Client: The target is an abasic site processing protein: MCGKFTQMMGWGELVTLADMLGASDGPAETVTPMRFATVICLDHEGKRVARRMRWGFVPPDASDPMVGTKHIHARAETIEIKPTFKEAFFNRRGLVVVNTFNEGKEITPTKTEQYVITPRNRKATAIAVIFDRWERRDEVLETFAMVTVPPNDLIATITDRMPAVVDDEDWPVWLGEREATVDEIKACLQTSTLDMDMEKQGKPPPPPKPPKPEPAQGSLF

The starting design is a 64-residue minibinder: GYMTEKEVRERIKAKFEKAKKEGESYADVDLNVDDLDYEIMFYVFKVIDEFQKTYSLPSNLNIS

This is the structural model for those sequences.
Amino acid sequence: MCGKFTQMMGWGELVTLADMLGASDGPAETVTPMRFATVICLDHEGKRVARRMRWGFVPPDASDPMVGTKHIHARAETIEIKPTFKEAFFNRRGLVVVNTFNEGKEITPTKTEQYVITPRNRKATAIAVIFDRWERRDEVLETFAMVTVPPNDLIATITDRMPAVVDDEDWPVWLGEREATVDEIKACLQTSTLDMDMEKQGKPPPPPKPPKPEPAQGSLF
Amino acid sequence: GYMTEKEVRERIKAKFEKAKKEGESYADVDLNVDDLDYEIMFYVFKVIDEFQKTYSLPSNLNIS
């Protein structure tokens, strides 16, 4: 399953759908679970905005935002009926625009080989997310889960799921700018037929000695 | 010319303080794409993440 993506946000993309695919020269972030990412969604007036949300979905009734470690992904096949996800699926849909995403091939129960998937002939693609707001007296946190689907033929060679890539023409339905039935909304969550390159990731250099691990609940800035 | 880091931080802080004072559910941060270079865009995200925690308030970022 996808546990990492790299996103670049071209600022023109926030104002028009068509520009996001050609203008992704802006800053890039590598995002892993429990880190913040930029999510495109609608504000209360129906206008597209960017929001900084944590990857790792926290239901509003959770006592501890660390439950988000259990809600990294939401399966498209059941998203509209799963109690944890269904209200967000109907009311709080968003997109993360990514340049690449990673998939792991399980070699043994303890060894996973990483592959980087890059869309061909475009700089970026949009992945469906659902999100919610968790609030306690002195703390507010918005969090998201990445929607997954069955893999295309390429990704099926290494794993049994992939991110739900949303085609450019489906953004209005997925984001909620256009009224749609449940079936039309779920139709945005099909396995992508985009051409993609897949490369086995090389071994990165060892990181510098880290400081103590930070809490996953949004202590990063 | 492009905004400096100091100017970006002051602009975003003012939006969070206003939203907190007025009891809003989000800080509305509006920036002009012509005022930002690519290095400042990284700083915008860093400041927004910091202030969402500091003020216990999420934000809407709109770049036009």

How does it sit?

Consultant: The binder's second helix rests against target M9, W11, P27 and R52, with binder D49 forming a salt bridge to R52. Its second strand runs along target V49 to R51, and binder Y26 hydrogen-bonds to target R51 and E142. All structures and binding changes here are computed, not measured.

Client: What does K46M/N62R do?

Consultant: It is predicted to boost binding greatly, and both substitutions are kept. On the binder's second strand, N62 only grazes target K47 and R48, whereas R62 forms a salt bridge with target D43 and lies against V49. Helical M46 finds no lasting partner. The charge pair plausibly helps, but the binder also shifts, so credit is uncertain.

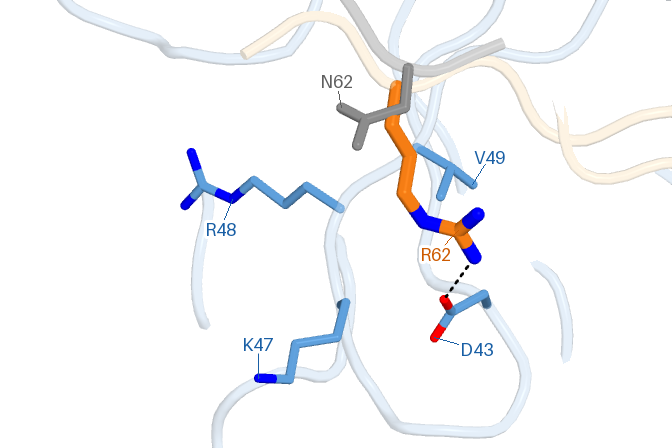
N62R, old side chain gray and new orange, with target D43, K47, R48 and V49 in blue. Only one of the repeated predictions is pictured each time, with dashes for its possible hydrogen bonds; a bond that most other predictions lack is treated as absent in the text.

Client: And adding I48H/D49W/N60Y?

Consultant: That is expected to hurt badly. Binder I48 and D49 normally hold target R52, while N60 hydrogen-bonds to target R51. The variant has no reliable placement, but tryptophan cannot reproduce D49's salt bridge, which may contribute.

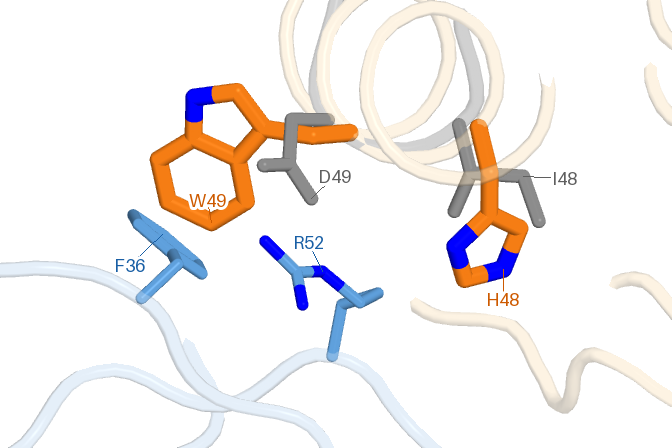
D49W/I48H overlaid on the earlier pose, near target F36 and R52.

Client: How about V33Y/L36V/M41Y?

Consultant: Predicted binding diminishes sharply. Binder loop residues V33 and L36 have no stable contacts beforehand, and helical M41 only brushes target M9, so the contacts don't explain the loss.

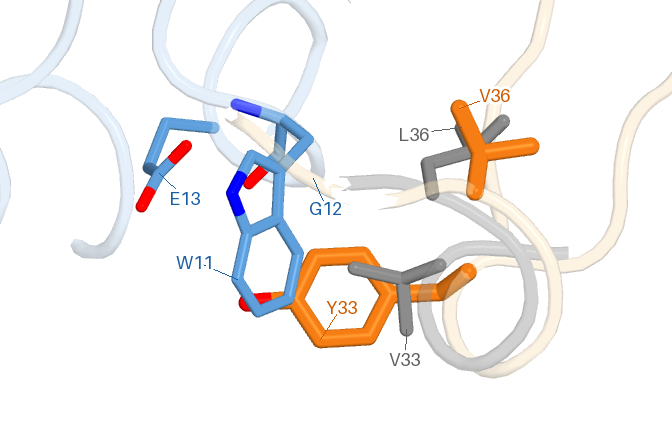
V33Y/L36V overlaid on the earlier pose, near target W11, G12 and E13.

Client: What about L36Y/M41F/N60W?

Consultant: It is predicted to be very harmful, leaving the placement uncertain. Binder N60 fits against target V49 and bonds to R51. Tryptophan may be too bulky there, though the other substitutions could also be responsible.

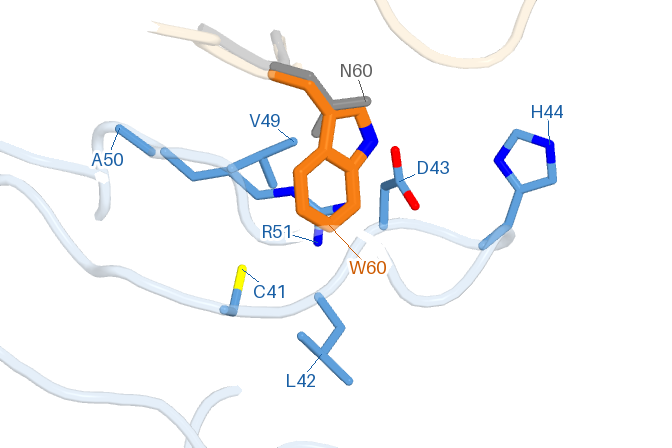
N60W overlaid on the earlier pose, near target D43, V49 and R51.

Client: And Y26K/F45Q?

Consultant: This design is expected to hurt greatly. It removes the rings of binder Y26, which meets target R51 and E142, and binder F45, which meets target R52. Polar glutamine may be a poor stand-in for that phenylalanine, but there is no dependable structure to check.

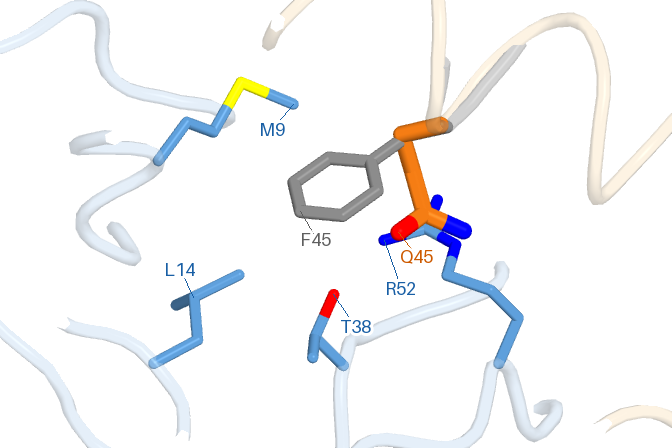
F45Q overlaid on the earlier pose, near target M9, T38 and R52.

Client: What happens with Y26R/P58T/N60D?

Consultant: It is predicted to be helpful and becomes the best design so far. On the binder's strands, hydrogen bonds give way to salt bridges: R26 with target E142, and D60 with target R51. Binder T58 keeps proline's contacts with target V140 and E142 and hydrogen-bonds to R133. These gains may outweigh the like charges nearby, target R51 and R133 beside R26, and target D43 beside D60. The binder also shifts, bringing its Y38 and F42 against the target's G26 to A28.

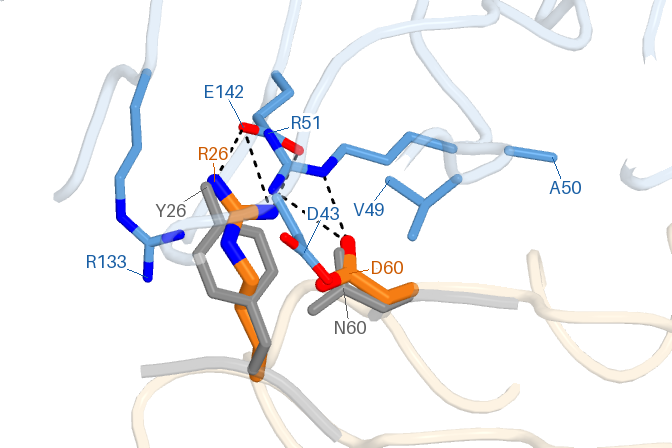
Y26R/N60D with target D43, R51, R133 and E142.

Client: From there, F45L/M46E/D60N?

Consultant: Binding is predicted to diminish steeply, with no clear placement. Binder F45 normally lies against target M9 and R52, M46 meets target P211 to P213, and D60 pairs with target R51. Losing either nonpolar surface or that charge pair could matter.

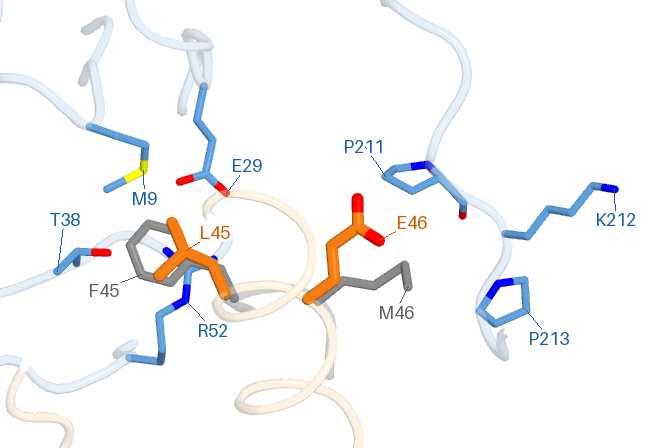
F45L/M46E overlaid on the earlier pose, near target M9, R52 and P211 to P213.

Client: And E5Q/D60E/L61E?

Consultant: That is predicted to be very harmful. Binder L61 rests on target A50, and their backbones hydrogen-bond. A charge may be unwelcome in that snug spot, and the longer E60 may misalign the bridge to target R51. Binder E5 has no regular partner.

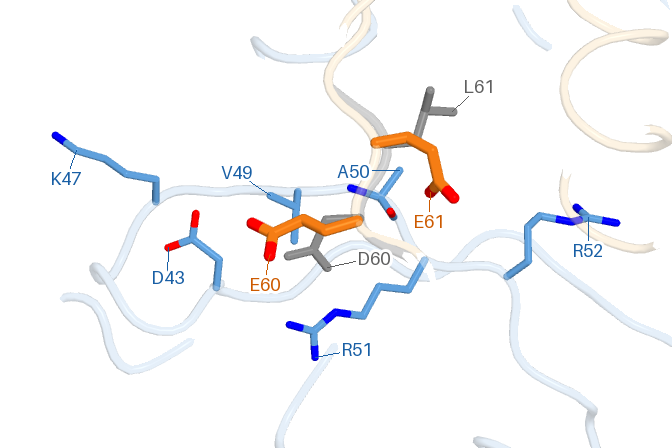
D60E/L61E overlaid on the earlier pose, near target D43, A50 and R51.

Client: How does K6Q/S59Y/I63M fare?

Consultant: It is expected to hurt severely. Binder S59 merely skims target A50 and R51, and binder K6 and I63 make no persistent contact at this stage, so the contacts offer little explanation.

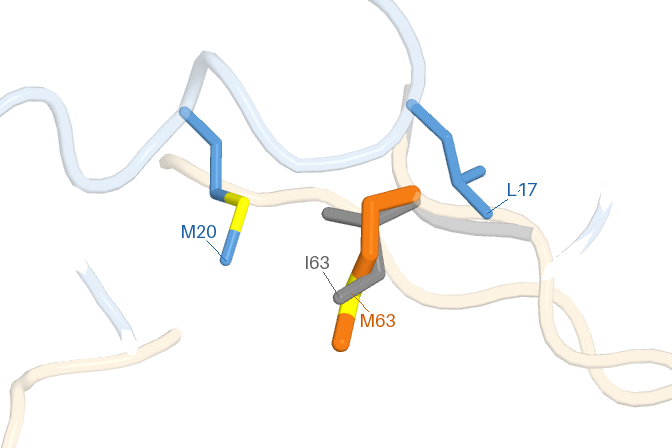
I63M overlaid on the earlier pose, near target L17 and M20.

Client: What about R9K/R26Y?

Consultant: This is predicted to diminish binding. Binder Y26 loses arginine's bridge to target E142 without recovering its original contacts, and K9 loses a faint touch on target P213. A new contact between binder L36 and target W11 apparently doesn't compensate.

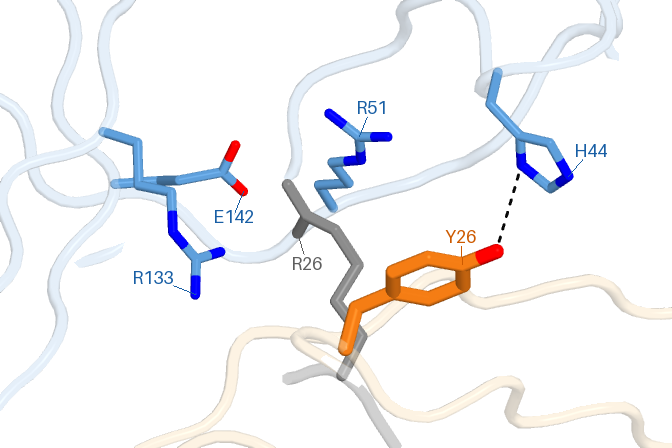
R26Y with target H44, R51, R133 and E142.

Client: What comes of R9I/V33W/L61Y?

Consultant: It is predicted to be highly harmful, and where the binder sits becomes unclear. Binder R9 only brushes target P213 and binder V33 has no lasting partner, but L61 belongs to the strand pairing with target A50. A tyrosine ring might crowd that pairing, although the other substitutions cannot be ruled out.

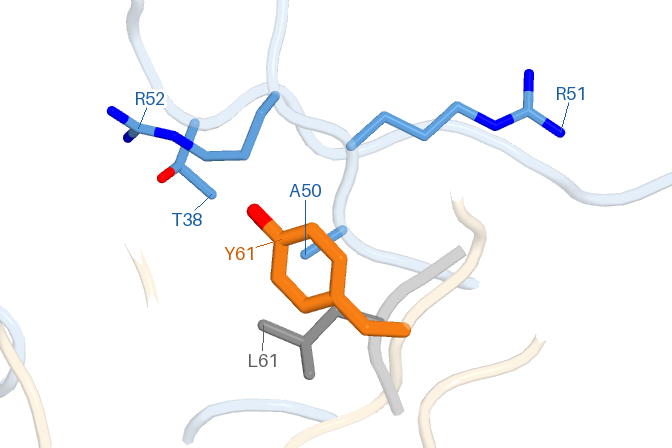
L61Y overlaid on the earlier pose, near target T38, A50, R51 and R52.

Client: And S25R/S56A/S59A?

Consultant: It is expected to help, and all three carry forward. Binder loop residue R25 keeps serine's backbone hydrogen bond to target R133, lies along that residue despite their like charges, and reaches target E135 for a salt bridge. Binder A56 trades a hydrogen bond to the backbone of target D138 for simple packing, while A59 stays peripheral. The bridge is a plausible cause, though not isolated.

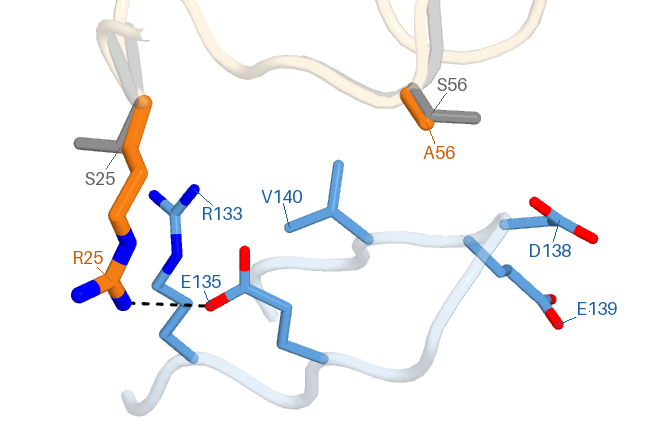
S25R/S56A with target R133, E135 and D138.

Client: What does K13L/Y38A/I63V do to that?

Consultant: It is predicted to diminish binding greatly, with no trustworthy placement. Binder Y38 normally covers target G26 and P27, and binder I63 now meets target L14, so smaller side chains could give up useful surface. K13, in the binder's first helix, has no regular contact with the target.

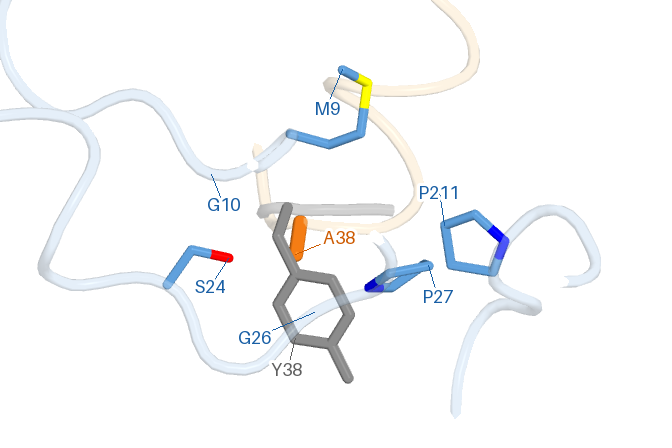
Y38A overlaid on the earlier pose, near target M9, G26 and P27.

Client: And Y38A/I63V alone?

Consultant: That pair is predicted to be harmless, though it brings no gain and is not kept. Binder A38 still touches target G26 but loses P27, and binder V63 meets target W11 instead of L14. The comparison points to K13L as the cause of the previous loss, at least alongside this pair. Interface contacts don't explain why; an effect on the binder's own fold is one possibility.

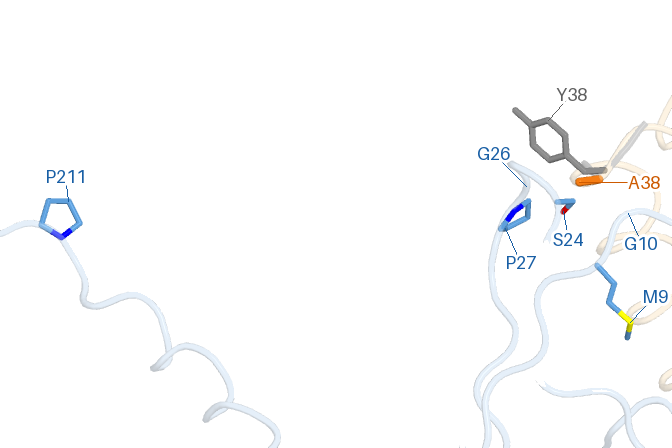
Y38A with target M9, G26 and P27.

Client: How about L57W/T58G?

Consultant: It is expected to hurt. On the binder's second strand, W57 rests on target V140 more fully than leucine does, but G58 loses threonine's hydrogen bond to target R133 and its contacts with V140 and E142. Glycine may also loosen the strand. Binder R25 gains hydrogen bonds to the backbone of target R136 and R137, while binder R26 and I48 stop resting on target R51 and R52, respectively.

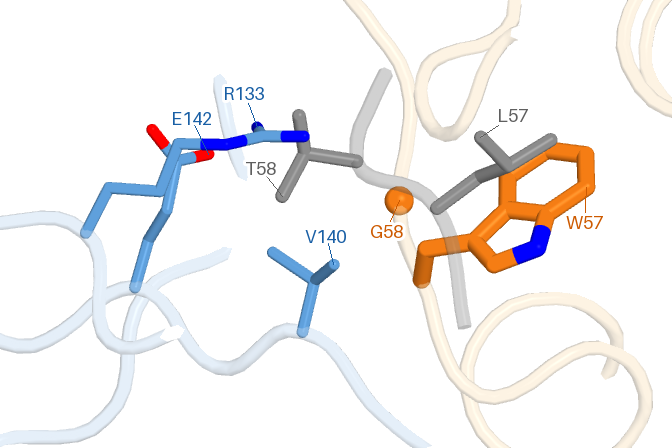
L57W/T58G with target R133, V140 and E142.

Client: What happens with R26Y/R62N?

Consultant: Restoring these starting residues is predicted to be harmful. This time binder Y26 lies against target R51 and hydrogen-bonds to R133 and E142, while binder N62 only skims target K47 to V49. The salt bridges to target E142 and D43 are both gone, which suggests the neutral contacts don't fully replace them.

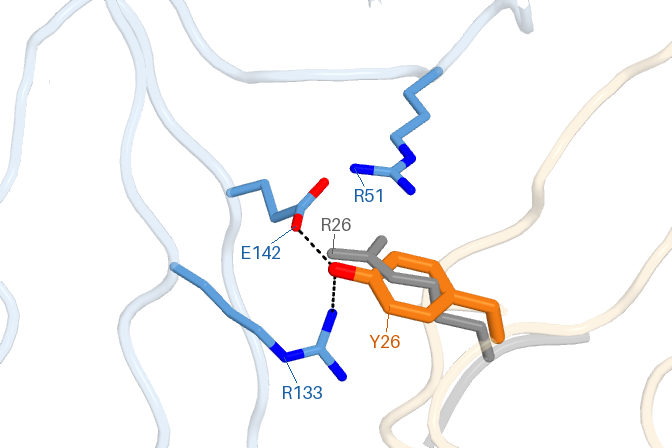
R26Y with target R51, R133 and E142.

Client: And E39Y/R62Y?

Consultant: Binding is expected to stay about the same, so the best design so far stands. Binder Y62 replaces the salt bridge to target D43 with a hydrogen bond and lies against both D43 and V49. On the binder's second helix, Y39 reaches target P211, whereas glutamate has no consistent partner. Position 62 may therefore need to engage D43 and V49 more than it needs a charge, unless Y39 is masking a loss.

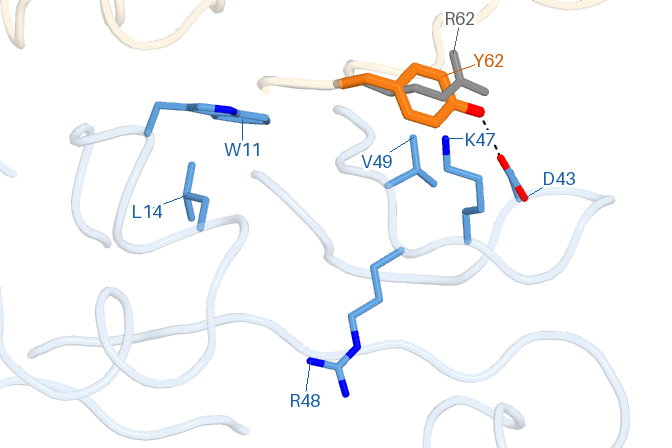
R62Y with target D43, K47, R48 and V49.

Client: Which design is best overall, and what does this target want?

Consultant: The best carries S25R/Y26R/K46M/S56A/P58T/S59A/N60D/N62R. It is predicted to bind far better than the starting design, with a confidently modelled interface. Its sequence is: GYMTEKEVRERIKAKFEKAKKEGERRADVDLNVDDLDYEIMFYVFMVIDEFQKTYALTADLRIS

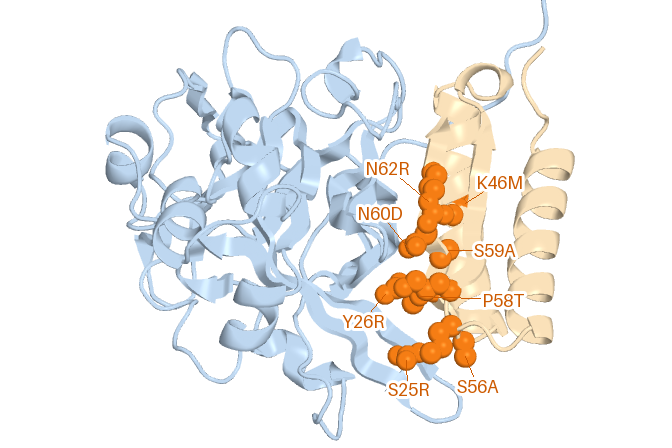
The whole final complex, target pale blue and binder pale orange, with side chains that differ from the start as orange spheres.

The predictions favor a binder strand paired with target A50 and surrounded by matching charges: binder D60 for target R51, R62 for target D43, R26 for target E142 and R25 for target E135. Tyrosine also appears acceptable at binder position 62. They favor leucine at 61, and threonine at 58 to meet target R133, V140 and E142. On the binder's second helix, nonpolar F45 and I48 and acidic D49 gather around target R52, while M41 and F42 cover target W11 and M9. Binder positions 38 and 63 tolerate smaller side chains.

The predictions disfavor designs with large rings at binder positions 49 or 59 to 61, a charge at 61, glycine at 58, a replacement for F45, or leucine in place of K13. Because the substitutions come in groups, these preferences are inferences about each position.